A phenylalanine sits on a helix of the target, an ArsR-type helix-turn-helix domain-containing protein from Actinomycetes, offering an aromatic ring amid arginines, histidines and threonines. A helical minibinder of 79 residues is set against this surface. All structures and changes in binding described here are computed predictions, not laboratory measurements.

The target sequence is: MATKPSKTDRALASVTRMAVLDALRRANEPMTVQQIAEELGLHPNTIRFHLGRLAQADLVREDQADPTGPGRPRMVYTAAPATKGAEQETAYRLLAEILASYLAETSPSPAAVATAAGQEWGRYLVERPAPFAKMTREEAIDRVLAMLAQLGFEPELDGGRLLLRACPFRAVADRRPDVTCSVHLGLMRGALAEMGAPVEIVNLQPFSAPHPCVANLSESDASHAEAGPART

The starting binder is: SIDEFEEFLEENGYDEDEVFSRMLDNFLKRKGYDDEDEMDEYDMDEFFSILESIFETFSFEEAYDIVMNEDLFDAFFDR

The phenylalanine is target Phe49. Each trial alters the binder and is compared with the parent sequence, the best design up to that point.

The first trial combines Leu28→His, Glu41→Tyr and Phe48→Leu. Leu28 grazes target Asn45, Glu41 lies near the like-charged target Glu62, and Phe48 rests against target Phe49, Gly52, Arg53 and Gln56. The variant ranks lower. The binder shifts, and although Tyr41 meets Glu62, His28 has no lasting partner and Leu48 retains only Gln56. Binder Phe47 also leaves Phe49, so poorer coverage of that ring may be the cost.

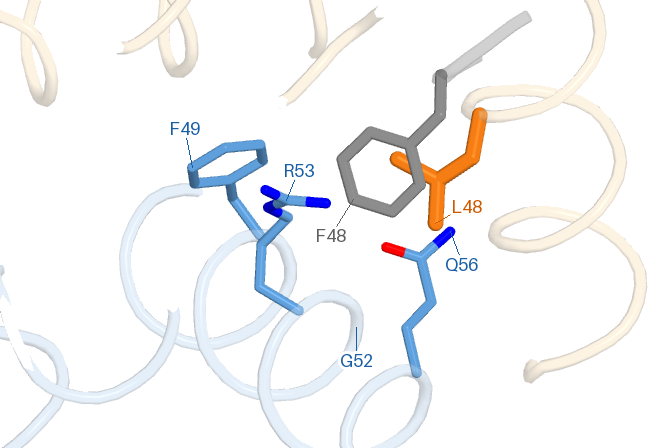
Phe48→Leu beside target Phe49, Gly52, Arg53 and Gln56, with the old side chain gray, the new one orange and target residues blue. Dashes in these pictures mark polar contacts in a single prediction; the text counts only contacts that most of the models share.

Next come Glu16→Ala, Leu24→Lys and Phe47→Val. Glu16 has no regular partner, Leu24 lies against target Asn45 and Arg48, and Phe47 touches target Phe49. Together they are predicted to be strongly deleterious, and the binder cannot be placed reliably. A lysine beside Arg48 and a smaller side chain at Phe49 are both plausible causes.

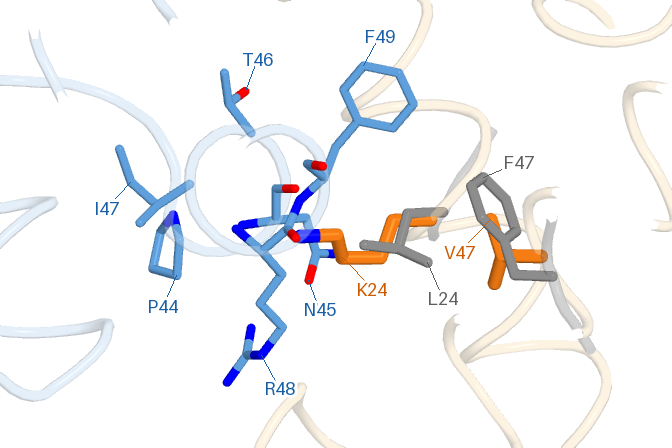
Leu24→Lys and Phe47→Val, overlaid on the parent pose, near target Asn45, Arg48 and Phe49.

Ile2→Arg replaces a helix 1 residue that leans on target Arg53. This design ranks far lower, with no dependable binding mode. Isoleucine can lie along the hydrocarbon portion of an arginine, whereas a second arginine probably brings repulsion.

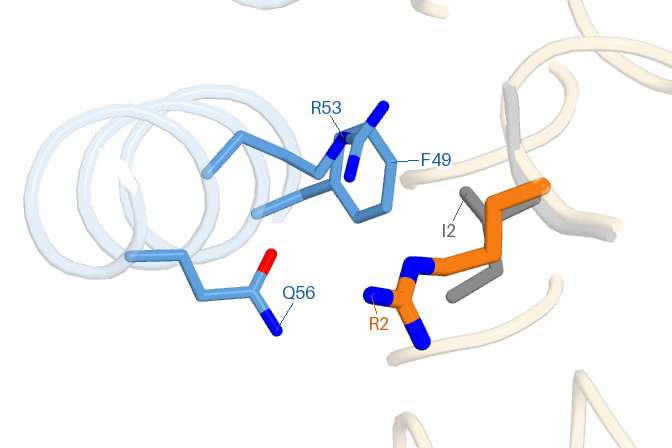
Ile2→Arg, overlaid on the parent pose, with target Phe49, Arg53 and Gln56.

In the same helix, Glu6→Pro changes a residue that forms salt bridges with target Arg17 and Arg53. The prediction is strongly deleterious, and the complex becomes uncertain. Proline has no charge to offer these arginines and, lacking an amide hydrogen, may also distort the helix.

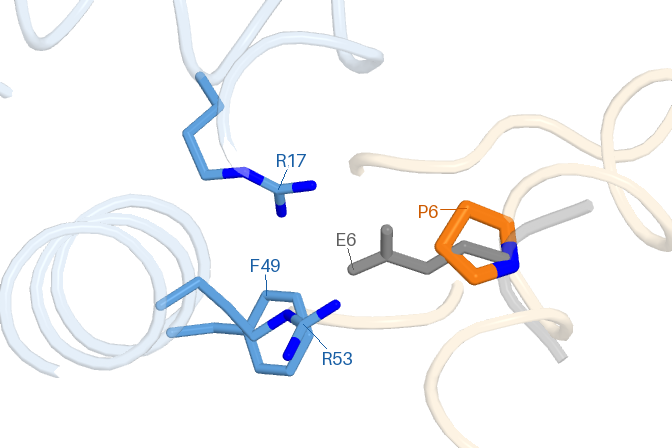
Glu6→Pro, overlaid on the parent pose, with target Arg17, Phe49 and Arg53.

Glu10→Tyr, Asp17→Asn and Glu38→Gln are tried together. Glu10 makes no persistent contact, and Glu38 brushes target Arg72 and Arg74. Asp17, in helix 2, hydrogen-bonds to target Thr16 and His50 and has a backbone hydrogen bond with target Thr46. The combination ranks far lower and yields no trustworthy placement. Asparagine may be a poorer partner at position 17, but the loss of three negative charges facing a basic target could also be responsible.

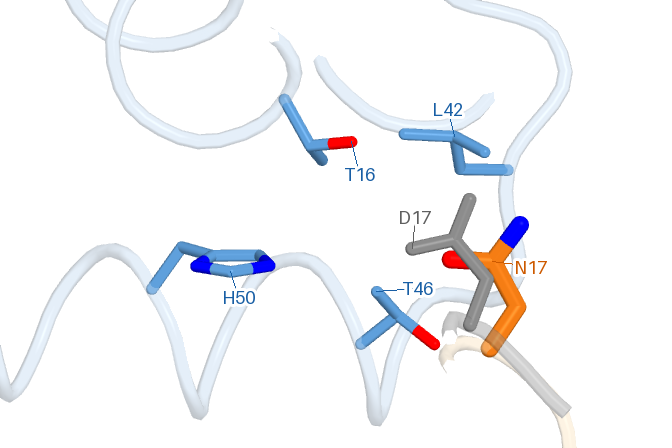
Asp17→Asn with target Thr16, Leu42, Thr46 and His50.

Phe48→Leu is now made alone, replacing the helix 4 ring that spans target Phe49, Gly52, Arg53 and Gln56. It is predicted to be deleterious. Leucine keeps the other partners but loses Arg53. Binder Ile2 and Met44 gain contacts, while Glu6 loses its bridge to Arg53 and Asp17 its hydrogen bonds to target Thr16 and His50. A broad ring seems to seat the binder better over the small Gly52.

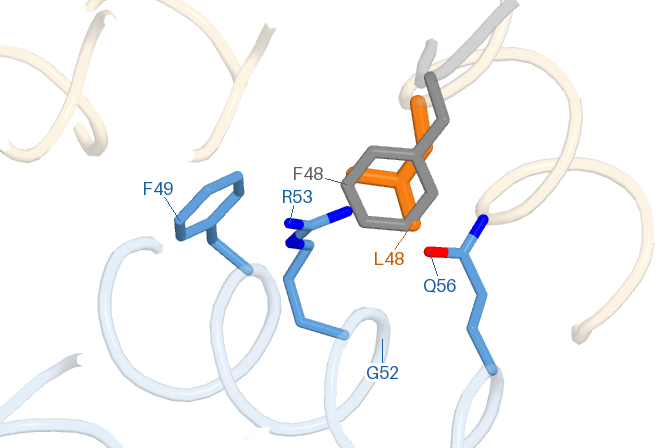
Phe48→Leu with target Phe49, Gly52, Arg53 and Gln56.

Phe20→Glu alters the helix 2 ring that touches target Phe49. The variant ranks far lower, and its position on the target is unresolved. Even on an arginine-rich surface, a carboxylate is probably a poor neighbor for an aromatic ring, which cannot repay the cost of stripping away its water.

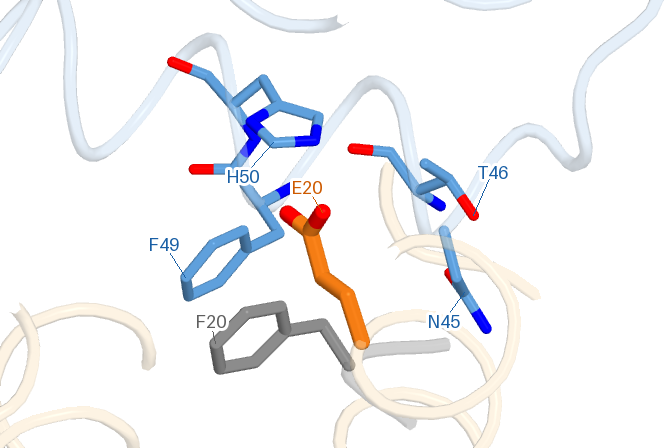
Phe20→Glu, overlaid on the parent pose, with target Asn45, Thr46, Phe49 and His50.

Asp3→Arg reverses the charge of a helix 1 residue paired with target Arg10 and Arg53. A large drop in rank follows, with no credible complex. Attraction to these arginines has presumably become repulsion.

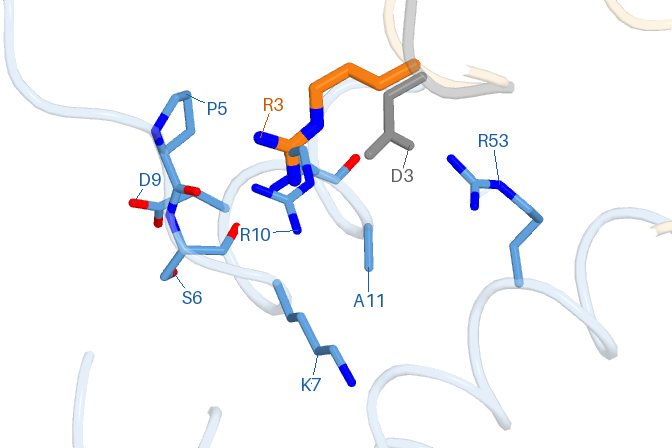
Asp3→Arg, overlaid on the parent pose, near target Lys7, Arg10 and Arg53.

Phe47→Leu changes another helix 4 ring that meets target Phe49. The substitution is predicted to be deleterious. Leu47 no longer holds onto the target, and the binder moves. Its Ile2, Asp17 and Phe20 find new contacts, but the salt bridges from Asp3 to target Arg10 and from Glu6 to target Arg53 disappear. Hydrophobicity alone appears insufficient where the reach of a ring is needed.

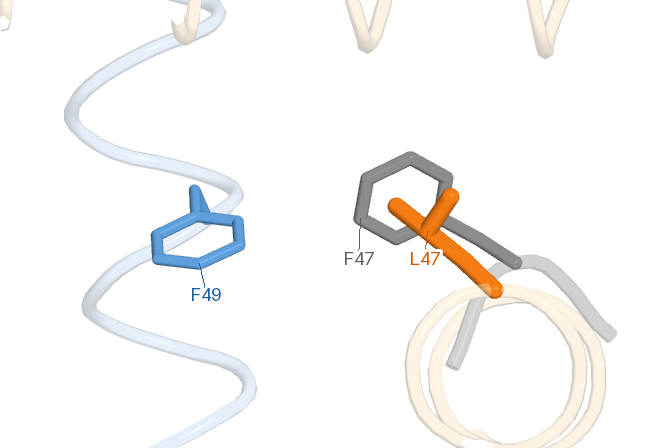
Phe47→Leu with target Phe49.

Asp25→Leu replaces a helix 2 residue in slight contact with target Asn45. It ranks far lower, leaving the binding mode undefined. So faint a contact does not explain the result, although the lost charge or an exposed hydrophobic group might contribute.

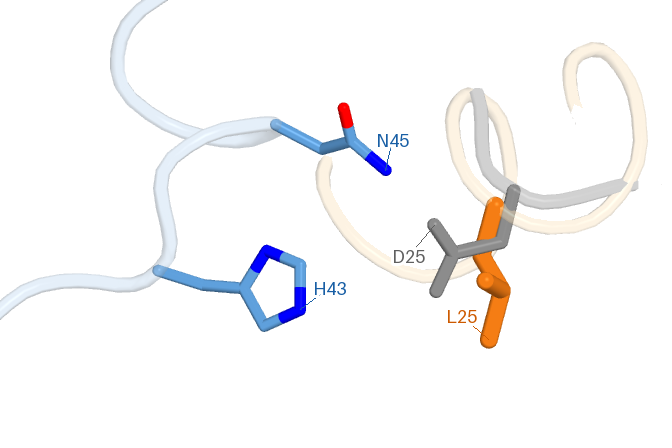
Asp25→Leu, overlaid on the parent pose, with target His43 and Asn45.

Leu24→Met exchanges the side chain lying against target Asn45 and Arg48. The change is predicted to be neutral, and the parent sequence is retained. Methionine keeps these partners and reaches target Phe49, while binder Ile2, Phe20 and Met44 also add contacts. Either nonpolar side chain seems adequate, and additional contacts need not raise the rank.

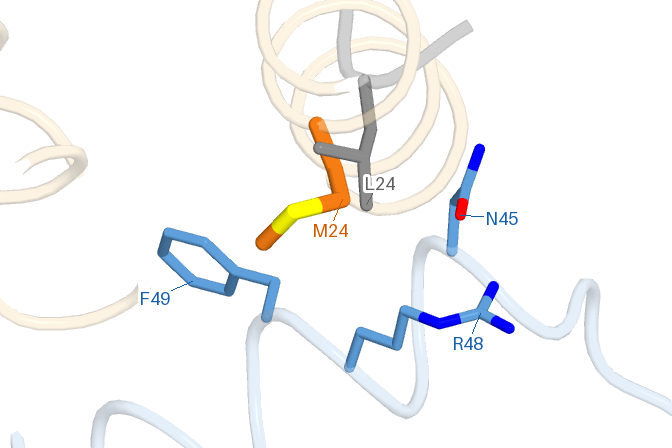
Leu24→Met with target Asn45, Arg48 and Phe49.

Asp37→Glu lengthens a helix 3 residue that skims target Arg48 and Arg72. The rank is essentially unchanged, and the substitution is not kept. Glu37 has no consistent partner, but its charge is preserved and there was probably little contact to lose.

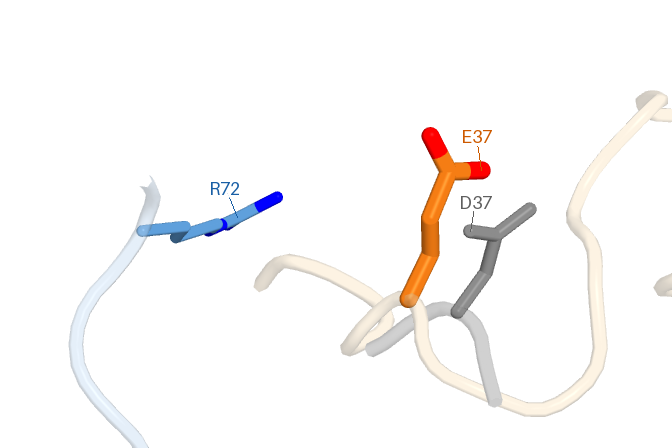
Asp37→Glu with target Arg72.

Glu10→Asp, Glu16→Asp and Asp17→Lys follow. Of the original residues, only Asp17 engages the target steadily, at Thr16, Thr46 and His50. The set is predicted to be strongly deleterious, and no reliable arrangement emerges. Lysine is the likeliest cause, being long, positive and unable to accept hydrogen bonds with its side chain, though its effect is not isolated.

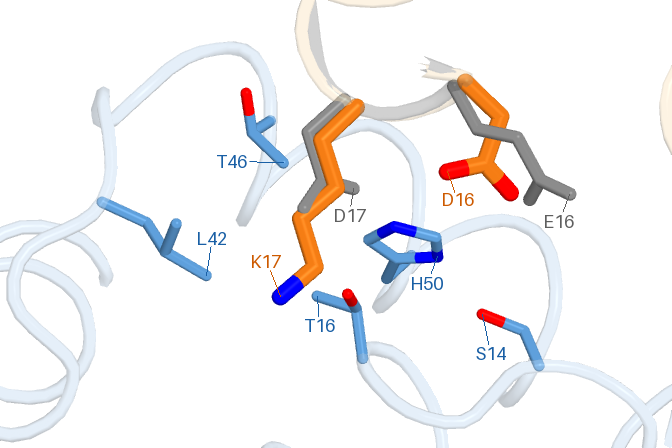
Asp17→Lys and Glu16→Asp, overlaid on the parent pose, near target Thr16, Thr46 and His50.

Asp3→His returns to the residue that bridges target Arg10 and Arg53. This variant ranks far lower and cannot be positioned with certainty. Since a largely neutral histidine fares poorly, as arginine did, the negative charge itself appears to matter.

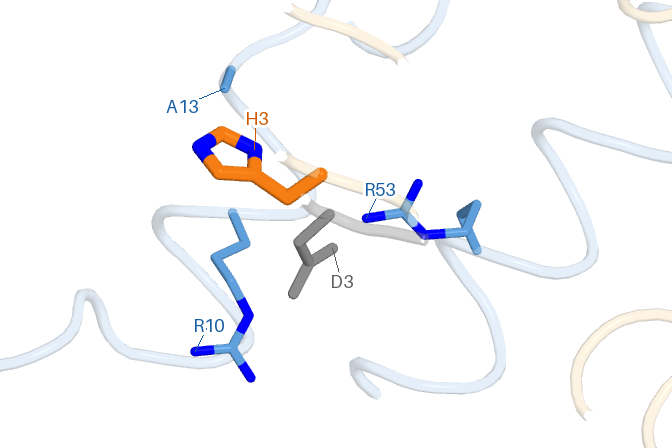
Asp3→His with target Arg10, Ala13 and Arg53.

The next trial joins Phe20→His, Leu28→Phe and Asp71→Asn. Phe20 touches target Phe49, Leu28 just reaches target Asn45, and Asp71 lies in a loop without a regular target partner. The combination is predicted to be beneficial and becomes the parent sequence. His20 keeps a ring against Phe49, Phe28 settles onto Asn45, and Asn71 remains uninvolved.

The binder also repositions. Its Glu36 and Asp40 form salt bridges with target Arg48, Asp40 meets target Met75, and Glu41 moves clear of target Glu62. These gains may outweigh the loss of the links from Glu6 to target Arg53 and from Asp17 to target His50, but no single substitution can be credited.

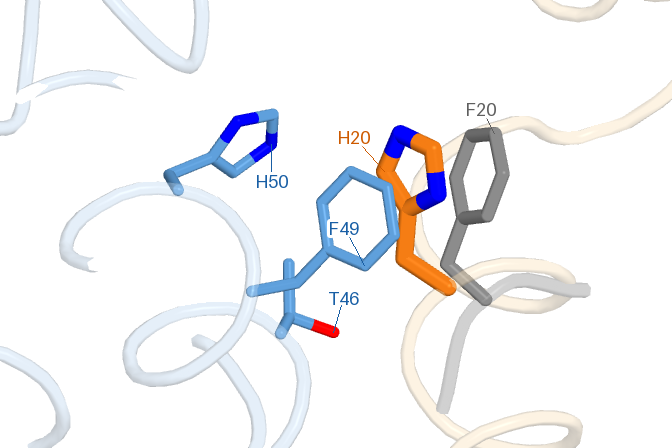
Phe20→His with target Thr46, Phe49 and His50.

On this background, Met44→His replaces a helix 4 residue resting on target Gly52. The variant ranks higher and is carried forward. His44 preserves that contact and hydrogen-bonds to target Glu62, on a strand. Elsewhere, binder Glu6 regains target Arg53, His20 hydrogen-bonds to target His50, and Leu24 reaches target Phe49. Histidine probably suits this spot because it can both cover a glycine and donate a hydrogen bond to a carboxylate.

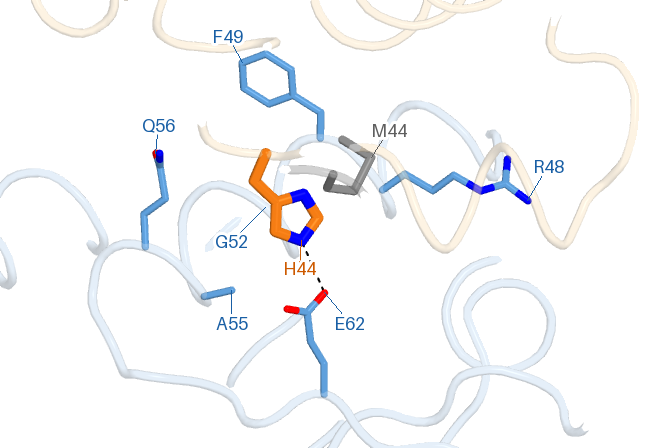
Met44→His near target Arg48, Gly52, Gln56 and Glu62.

Glu6→Val, Met39→Val and Asp45→Asn are then combined. Glu6 pairs with target Arg17 and Arg53, Met39 lies along target Arg48, and Asp45 hydrogen-bonds to target Gln56. The predicted effect is strongly deleterious. Val39 and Asn45 of the binder keep their partners, but Val6 has none, and the hydrogen bonds from Asp17 to target Thr16 and from His20 to target His50 are lost. As with proline, removing the acid at position 6 is a likely cause, though here the blame may be shared.

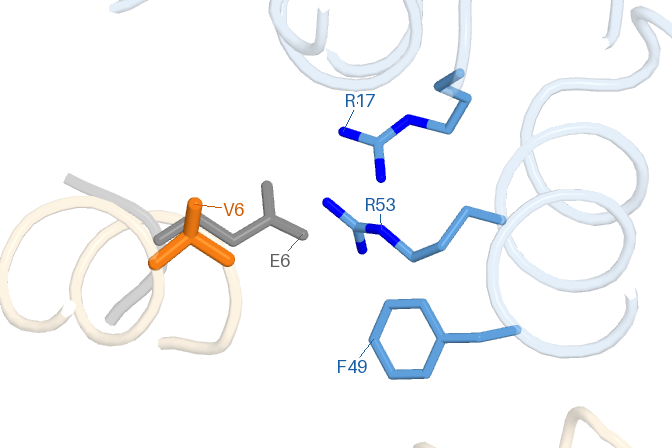
Glu6→Val with target Arg17, Phe49 and Arg53.

Ser21→Ala, Tyr42→Asp and Asp45→Glu each alter a hydrogen-bonding residue. Ser21 bonds to target His43, Tyr42 lies against target Arg48 and bonds to its backbone, and Asp45 bonds to target Gln56. The design ranks far lower. Ala21 touches target His43 and Asn45 without the hydrogen bond, while Asp42 and Glu45 disengage. The binder shifts, and new contacts by its Asp25, Asp35 and Glu38 apparently fail to replace these interactions and others lost by Phe28, Glu36 and Met39.

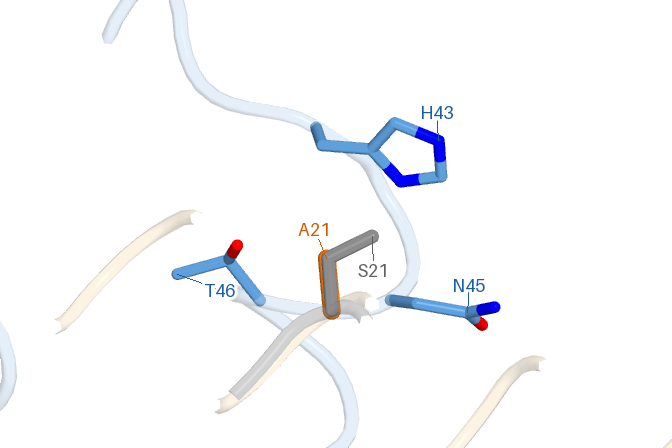
Ser21→Ala, with the old binder overlaid on the new pose, near target His43, Asn45 and Thr46.

The best design carries Phe20→His, Leu28→Phe, Met44→His and Asp71→Asn. It ranks far higher than the starting binder, and its interface is predicted with confidence.

Its sequence is: SIDEFEEFLEENGYDEDEVHSRMLDNFFKRKGYDDEDEMDEYDHDEFFSILESIFETFSFEEAYDIVMNENLFDAFFDR

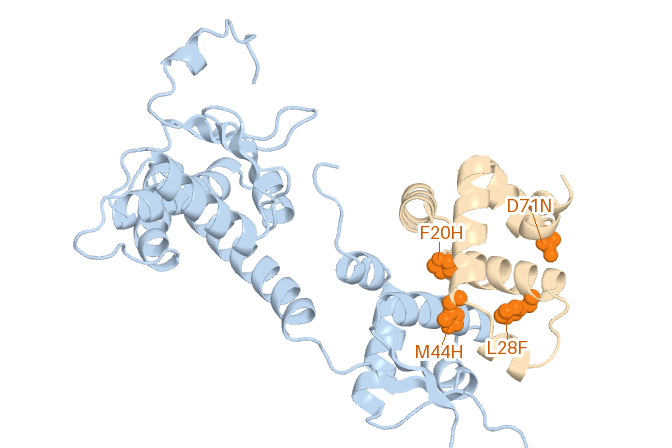
The final complex, with the target pale blue, the binder pale orange and side chains that differ from the start as orange spheres.

The predictions favor a binder that surrounds target Phe49 with rings and nonpolar side chains: phenylalanine at 47 and 48, histidine or phenylalanine at 20, leucine or methionine at 24, and isoleucine at 2. Around this center, they favor acids facing the target's arginines, with Asp3 at Arg10 and Arg53, Glu6 at Arg17 and Arg53, and the helix 3 carboxylates at Arg48, Arg72 and Arg74. Histidine at 44, reaching target Glu62, has the clearest individual support as a predicted gain. Binder Asp17, Ser21, Tyr42 and Asp45 supply hydrogen bonds and Phe28 covers target Asn45, although these positions were changed only in combinations.

The predictions disfavor positive charge at binder positions 2 and 3, loss of the acids at 3 and 6, a carboxylate at 20, leucine in place of the rings at 47 and 48, and leucine at 25. Negative charge appears useful where it meets an arginine, while the surface against target Phe49 is best left uncharged.